# Side-chain swaps in a minibinder against an O-methyltransferase

The target was an O-methyltransferase from the Terrabacteria group.

Target sequence: MDELQGVQRPMHAERVSKCAAEYGFTASCDDLTGSFLRMLAANRRQSTILELGTGVGHSTAWLLDGMDQDSRLYSVEMDEQCSNIAREVLGDDPRLHLFAQDGGEYIEQHKSEQYDVIFADTWPGKFYLVEEVLGMVKPGGLYIIDDLNPQPNWPEDHEDKVSKLVSYLESREDFHLSKLNWSTGLILMTKKS

Starting binder sequence: QSSVEVDESSMKWPGYEQKRFMYRAILRYNDKTFTGYVIILKKGDGYYYYFTDENFRILAIRN

Folding the sequences together gives this model.
Amino acid sequence: MDELQGVQRPMHAERVSKCAAEYGFTASCDDLTGSFLRMLAANRRQSTILELGTGVGHSTAWLLDGMDQDSRLYSVEMDEQCSNIAREVLGDDPRLHLFAQDGGEYIEQHKSEQYDVIFADTWPGKFYLVEEVLGMVKPGGLYIIDDLNPQPNWPEDHEDKVSKLVSYLESREDFHLSKLNWSTGLILMTKKS
Amino acid sequence: QSSVEVDESSMKWPGYEQKRFMYRAILRYNDKTFTGYVIILKKGDGYYYYFTDENFRILAIRN
């Protein structure tokens, strides 16, 4: 099965890729992950979504394309140049709230808030502060991470670090967990009601 | 808020991402010795340090 056959890429994802290339950046999120995030966003109404790691805005564009008009996306990126690229292309969408900020700082300042969907695409909320971020998921809400299948270019001990994270997530009795061999490997967790 | 002690000779480089350095290290916290992580974040002119256990739970933050 060709997982991308018949999947239309959002126009703004194309614009993000072009703008990023003009500044010498490569794509930060593949289309398999992007299309999945769009489907999850579309399956919810009036949702509050947190993205930890805007990058240049590729996954952000897919999320926005799936969201209804009453949904809100909060997207956090520490690299100001990457954040500015995302703002240039996506910044006119009133549903999007971009934060040029360290993700760890964002989590500490917002850990009493609740989100319907959290996509953790950087180390804060994944390889540290994960317990805090799981606490920010609404009952029935989703926590999503990617990049879990081994890659040839992983640093020393990265595979062991990923294995320990997966084991920790498996131990959480307050979430339902699914592991997918989709794209780079995904984990989805739904907080029990 | 107990302090965390790091066995610096045990530190191993497991990666770098967006001005964040991570080291796996042997830590001492509350009279226990175990493997955990030291995350070093460069912010402005200084550094933030996150110290975690093997399950990525925060033990201490130092700036």
């Amino acid at each position: 099965m060709d997982e991308l056959q018949g999947v239309q890429r959002p126009m703004h994802a194309e614009r993000v890729s072009k703008c990023a290339a003009e500044y010498g950046f490569t794509a930060s999120c593949d289309d398999l992950t992007g299309s999945f995030l769009r489907m999850l966003a579309a399956n919810r109404r009036q949702s509050t979504i947190l993205e930890l790691g805007t990058g240049v805005g590729h996954s952000t564009a897919w999320l926005l394309d799936g969201m209804d008009q009453d949904s809100r996306l909060y997207s956090v990126e520490m690299d100001e140049q990457c954040s500015n690229i995302a703002r240039e292309v996506l910044g006119d969408d009133p549903r999007l709230h971009l934060f040029a900020q360290d993700g760890g700082e964002y989590i500490e300042q917002h850990k009493s808030e609740q989100y319907d969907v959290i996509f953790a695409d950087t180390w804060p909320g994944k390889f540290y502060l994960v317990e805090e971020v799981l606490g920010m998921v609404k009952p029935g809400g989703l926590y999503i991470i990617d990049d879990l299948n081994p890659q040839p270019n992983w640093p020393e001990d990265h595979e062991d670090k990923v294995s320990k994270l997966v084991s920790y997530l498996e131990s959480r009795e307050d979430f339902h967990l699914s592991k997918l061999n989709w794209s780079t490997g995904l984990i989805l967790m739904t907080k029990k009601s | 808020q107990s302090s965390v002690e790091v066995d610096e000779s045990s530190m191993k480089w497991p990666g770098y991402e967006q001005k964040r350095f991570m080291y796996r290290a042997i830590l001492r916290y509350n009279d226990k010795t175990f493997t955990g992580y030291v995350i070093i974040l460069k912010k402005g002119d200084g550094y933030y340090y996150y110290f975690t256990d093997e399950n990525f739970r925060i033990l201490a933050i130092r700036n």

All structures and outcomes described here were predicted by computation, and none was measured.

## Y48→K

The first mutant replaced Y48, on the binder's fourth strand, with lysine. The starting design could not be placed reliably on the target, so the tyrosine's contacts were unknown. As modeled, the swap appeared to enhance binding greatly, and it was carried forward.

K48 formed a salt bridge with the target's helical residue E108. A positive charge facing this carboxylate probably helped settle the binder into one orientation.

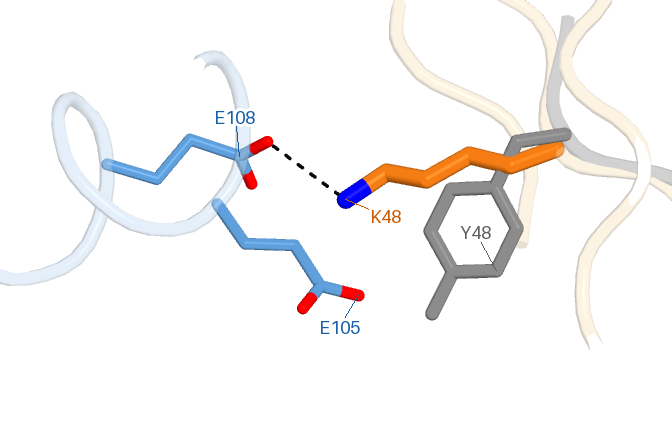
Y48→K is shown with the old side chain in gray, the new one in orange, and target residues E105 and E108 in blue. Each close-up shows one of several predicted models, with close polar atoms joined by dashes; only those that persist from model to model count as bonds in the text.

## I39→L

I39, on the binder's third strand, rested against the target's Y128. When leucine was introduced here in the best design so far, predicted binding was greatly weakened, and isoleucine stayed.

L39 still touched Y128, so the contacts alone did not explain the loss. Isoleucine branches at its beta carbon and generally suits strands better than leucine, which may have mattered.

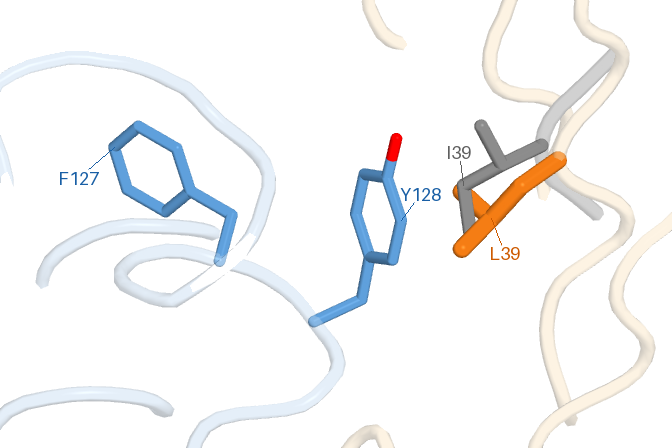
I39→L is shown beside target residues F127 and Y128.

## Y16→K

Y16, on the binder's first strand, only grazed the target's W123. With lysine in its place, the mutant likely ranked above the best design so far as a binder, and K16 was kept along with K48.

The lysine also made only glancing contact with W123, while binder R20 stopped lying against target Y128. Neither observation accounted for the gain. Added positive charge may have suited this generally acidic site, although no new salt bridge appeared.

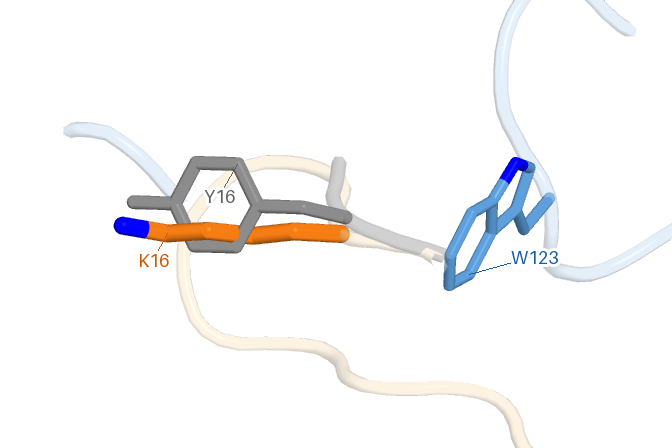
Y16→K is shown with target residue W123.

## I61→R

I61, on the binder's fifth strand, lay against the target's E108. Relative to the best design so far, the swap to arginine sharply weakened the predicted association, and it was dropped.

The mutant had no dependable placement on the target. Arginine might seem a natural partner for E108, but binder K48 already paired with that glutamate, and a second long, positive side chain may have crowded or repelled it.

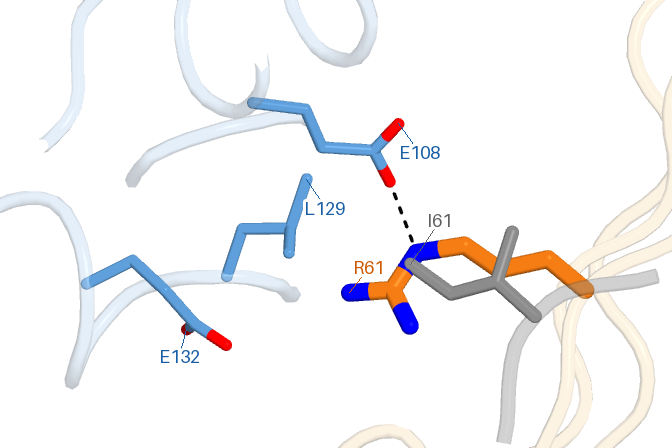
I61→R is shown with target residues E108, L129 and E132.

## F56→I

F56, in a binder loop, nestled among the target's F127, K161, K164 and L165. The F56→I mutant was expected to bind far less avidly than the best design so far, so phenylalanine remained.

I56 touched target Y128 instead. Elsewhere, binder E17 lost its hold on target T122 and W123 and approached the like-charged D79, while binder W13 gained contact with target W123 and H158. The broad ring probably filled a patch of nonpolar groups and lysine stems that the shorter isoleucine could not span.

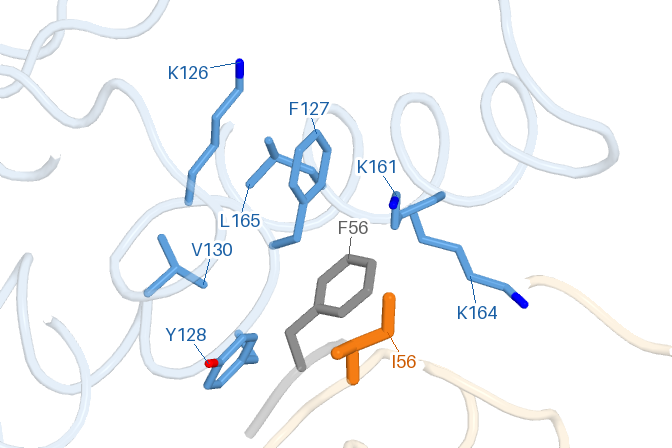
F56→I is shown among target residues including F127, Y128, K161, K164 and L165.

## R20→E

R20, on the binder's second strand, lay against the target's M78, W123 and P124, formed a salt bridge with D102 and hydrogen-bonded to Y128. In the R20→E variant, predicted recognition of the target was far poorer than in the best design so far, and arginine stayed.

E20 kept the W123 contact and the bond to Y128 but lost the rest. Binder E17 again left target T122 and W123 for the vicinity of D79, and binder W13 met target W123 and H158. Reversing the charge beside the target's D102 probably turned an attraction into a repulsion.

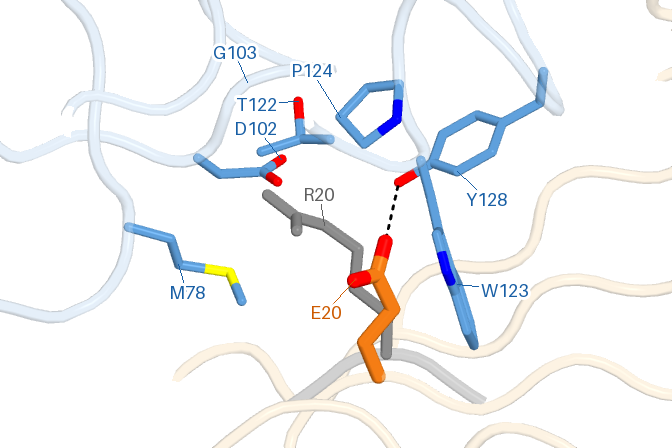
R20→E is shown among target residues including M78, D102, W123, P124 and Y128.

## I58→L

I58, in a binder loop, touched the target's L129. Leucine was modeled in its place and appeared to impair binding severely, so it was not kept.

L58 reached both L129 and E132 of the target, and binder R20 settled against target Y128. However, binder E17 lost its contacts with target T122 and W123, including a backbone hydrogen bond. The altered branching may have shifted the binder enough that distant losses outweighed the new contacts.

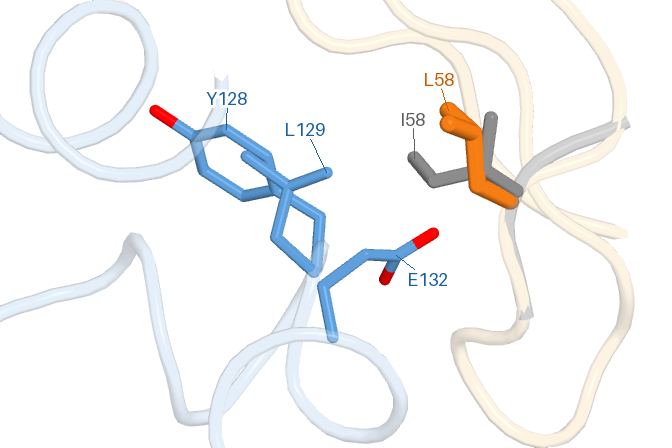
I58→L is shown with target residues Y128, L129 and E132.

## R20→S

This mutant put serine in place of binder R20, which paired with the target's D102 and also reached M78, W123, P124 and Y128. When the swap was introduced into the best design so far, computed binding was greatly weakened, and arginine was retained.

No reliable bound arrangement emerged. Serine can form hydrogen bonds, but it carries no charge and was probably too short to reach arginine's partners.

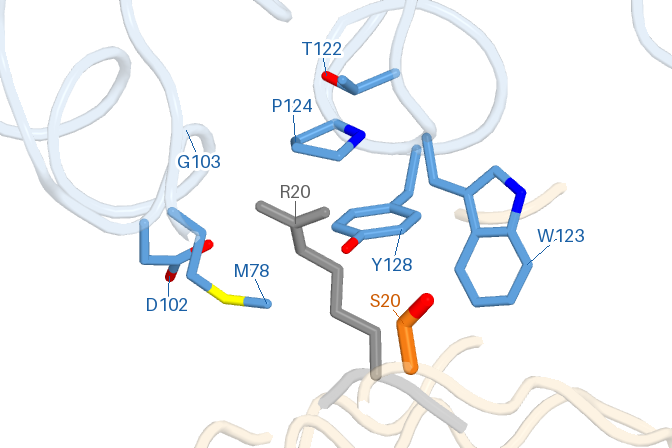
R20→S is shown with nearby target residues including M78, D102, W123 and Y128.

## R20→A

Alanine trimmed binder R20 to a methyl group, removing the tip that had bonded to the target's D102 and Y128. With this swap, the binder likely ranked far below the best design so far, which stayed unchanged.

A20 touched only target W123, and binder Q18 lost contact with target M78. Since neutral residues fared badly too, repulsion could not be the whole explanation at this position. Arginine's reach and positive charge both seemed to matter.

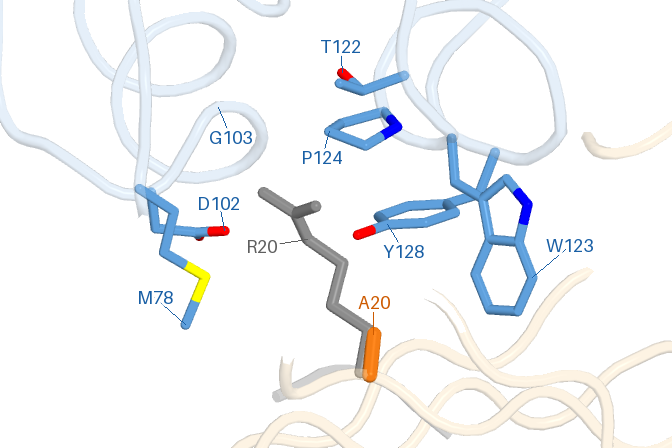
R20→A is shown with target residues including M78, D102, W123 and P124.

## W13→K

W13, on the binder's first strand, leaned against the target's E156 and D157. Relative to the best design so far, lysine here greatly weakened the modeled association, and tryptophan stayed.

K13 found no lasting partner, despite those acidic residues, and binder E17 lost its contacts with target T122 and W123. The large ring may have helped position the first strand in a way that a flexible lysine could not.

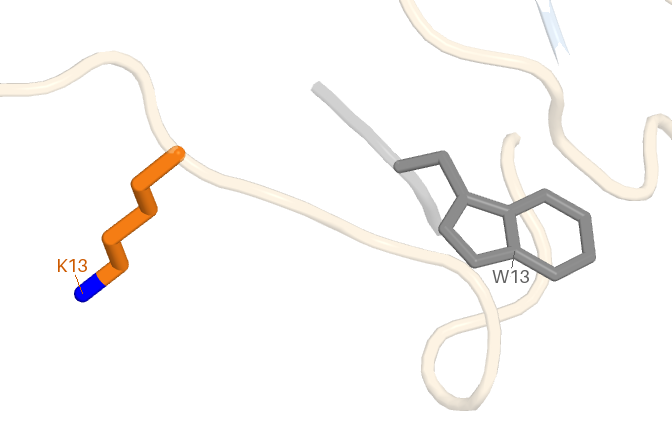
W13→K is shown with the old binder laid onto the new pose and no target residue near enough to draw.

## Q18→L

Q18, in a binder loop, hydrogen-bonded to the target's E77 and touched M78. The Q18→L mutant was predicted to bind far less avidly than the best design so far, and it was set aside.

The complex was too uncertain for new contacts to be read. One possibility was that a branched, nonpolar side chain fitted poorly beside the charged E77.

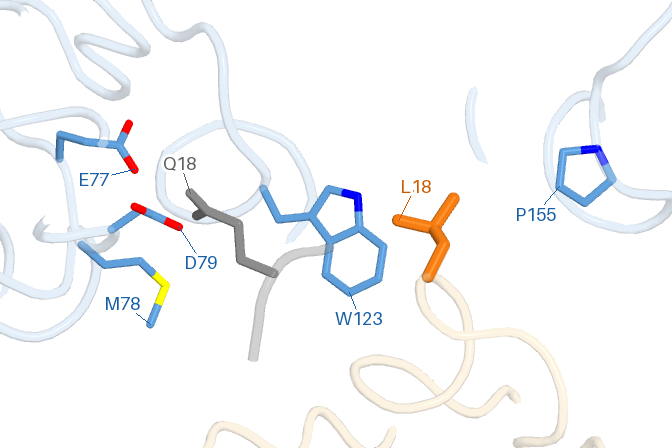
Q18→L is shown laid onto the earlier design's pose, with target residues including E77, M78 and D79.

## Q18→G

Glycine removed the binder's Q18 side chain altogether, at the position that met the target's E77 and M78. In this variant, predicted recognition was about equal to that of the best design so far, and glutamine was retained.

G18 made no persistent contact with the target, so glutamine's contacts appeared dispensable. Leucine had therefore probably suffered from what it added, such as awkward bulk, more than from the missing hydrogen bond.

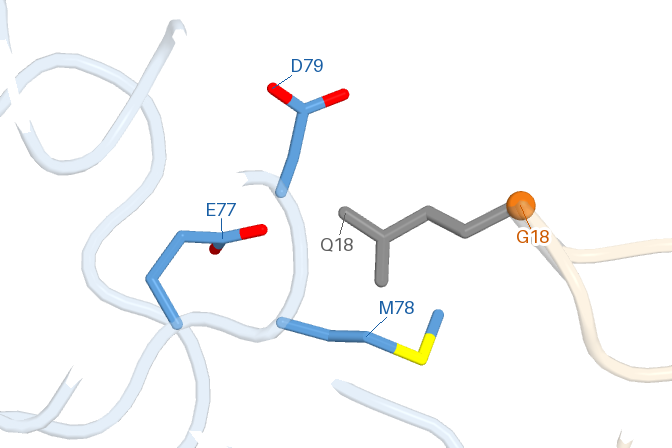
Q18→G is shown with target residues E77, M78 and D79.

## N55→D

N55, in a binder loop, sat against the target's Y168. The modeled swap to aspartate appeared to impair binding severely, and it was not carried forward.

The mutant could not be positioned with confidence. Because the two side chains are nearly the same size, the likelier causes were the lost amide donor or the new negative charge near an acidic target surface.

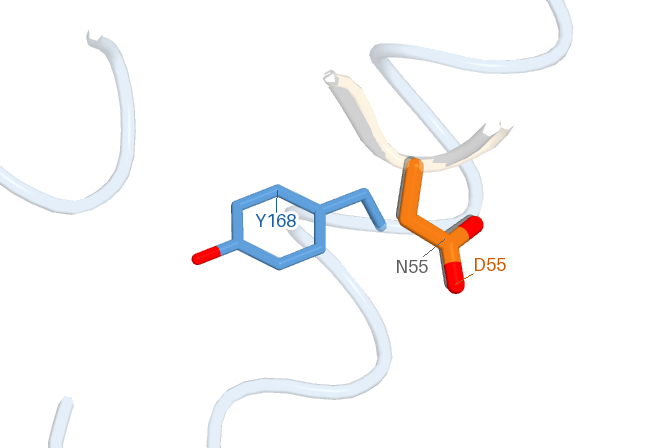
N55→D is shown beside target residue Y168.

## E17→I

E17, on the binder's first strand, lay along the target's T122 and W123 and hydrogen-bonded to the W123 backbone. When isoleucine was introduced into the best design so far, predicted binding fell steeply, so glutamate stayed.

No trustworthy placement remained. An isoleucine side chain cannot form hydrogen bonds, and the swap probably removed a polar anchor on this target loop.

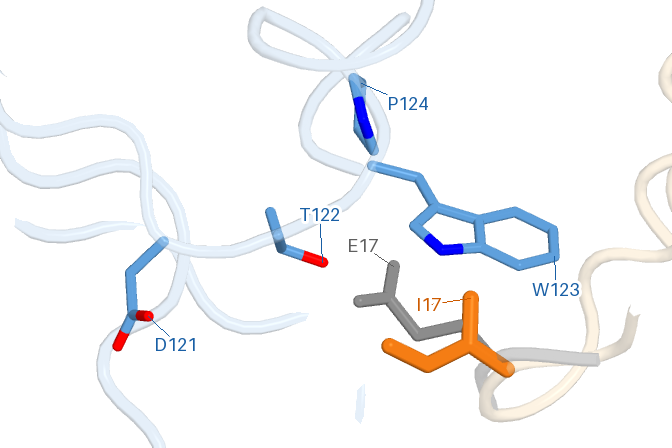
E17→I is shown with target residues D121, T122, W123 and P124.

## L41→W

L41, on the binder's third strand, touched the target's D102. With tryptophan there, the mutant likely ranked far below the best design so far as a binder, and leucine was kept.

The prediction gave no settled complex. The much larger ring may have lacked room, perhaps disturbing the salt bridge between target D102 and binder R20.

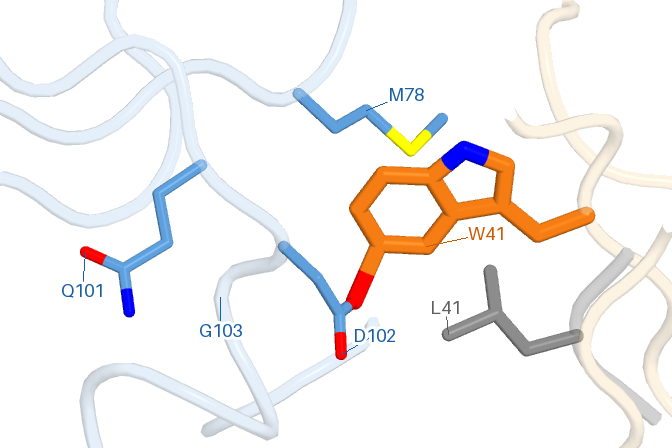
L41→W is shown with target residues M78, Q101, D102 and G103.

## P14→V

P14, on the binder's first strand, had no consistent contact with the target. Relative to the best design so far, valine strengthened the predicted association, and it was carried forward with K48 and K16.

V14 rested against target D157. Binder R20 regained its close fit with target Y128, while binder Y50 lay less snugly against target E108. Valine favors strands, whereas proline lacks a backbone NH and tends to distort them, so better strand geometry may have contributed alongside the new contact.

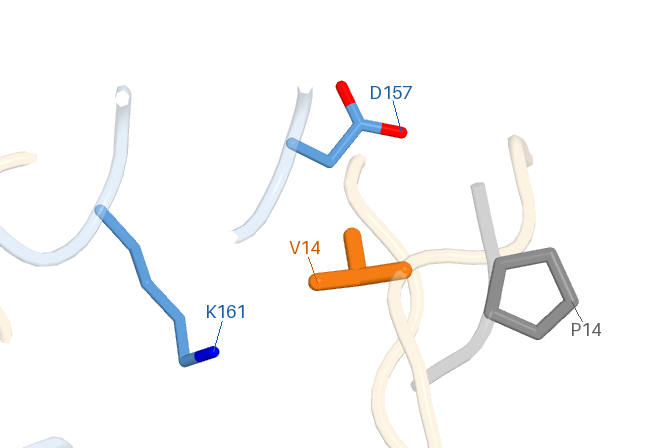
P14→V is shown with target residues D157 and K161.

## R20→E in the V14 background

Binder R20 now lay against the target's M78, W123, P124 and Y128, with its salt bridge to D102 and hydrogen bond to Y128 intact. The R20→E mutant was expected to bind less avidly than the best design so far, and arginine stayed.

E20 held on to W123 and Y128 only. Binder E17 lost target T122 and its bond to the W123 backbone, binder K19 lost target M78, and binder M22 gained target F127. The penalty was milder than before, but glutamate apparently still could not replace arginine's charge and reach.

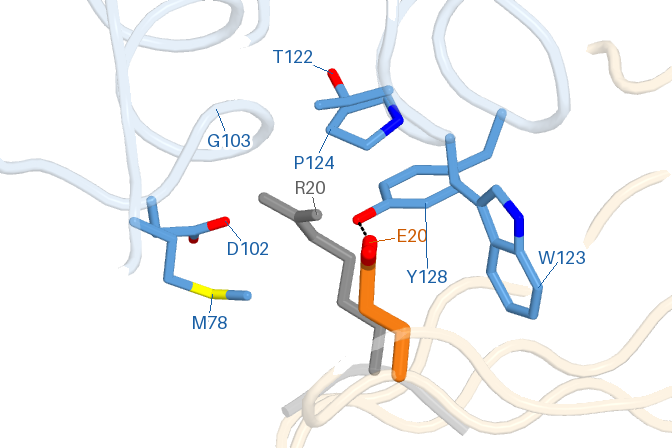
R20→E is shown with surrounding target residues including M78, D102, T122, W123 and Y128.

## R57→K

R57, in a binder loop, lay against the target's E131 and Y168. In the R57→K variant, computed recognition was about equal to that of the best design so far, and the swap was not adopted.

K57 touched the same residues, and binder Y50 recovered its close fit with target E108. Either long, positive side chain seemed able to serve here.

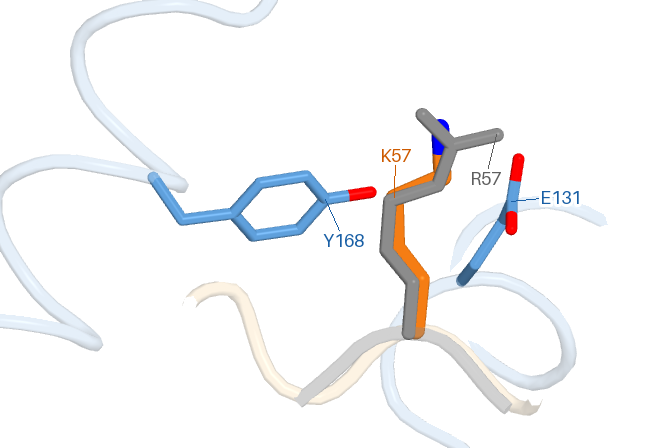
R57→K is shown with target residues E131 and Y168.

## Y48→K + Y16→K + P14→V

The best design overall combined these three swaps. It had a confidently modeled interface and was predicted to bind far better than the start.

Final binder sequence: QSSVEVDESSMKWVGKEQKRFMYRAILRYNDKTFTGYVIILKKGDGYKYYFTDENFRILAIRN

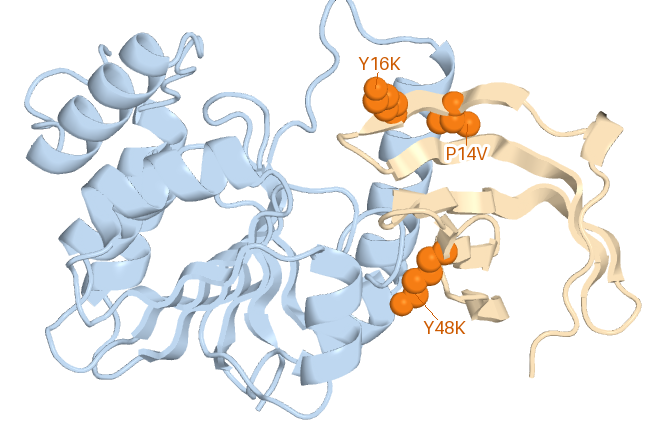
The whole final complex is shown with the target in pale blue, the binder in pale orange, and the side chains that differ from the start as orange spheres.

## What the target wanted from a binder

The predictions favored positive side chains placed where they could pair with the target's acids. Binder R20, R24, K43 and K48 formed salt bridges with target D102, D157, E105 and E108, respectively. Arginine at binder position 20 outranked every replacement tried, and lysine was preferred to tyrosine at 16 without an evident charged partner.

Shape appeared to matter too. The favored binder had an aromatic F56 against target F127, K161, K164 and L165, beta-branched I39 and I58 against target Y128 and L129, and a strand-friendly V14 beside target D157. It also kept E17 for a hydrogen bond to the target's W123 backbone. Glycine at binder position 18 and lysine at 57 were tolerated.

The predictions argued against trading the binder's hydrophobic W13 or I61 for positive residues, even next to target acids. They also disfavored tryptophan's bulk at binder position 41, aspartate at 55, isoleucine at 17 or 56, leucine at 18, and the seemingly conservative swap of isoleucine for leucine at 39 or 58.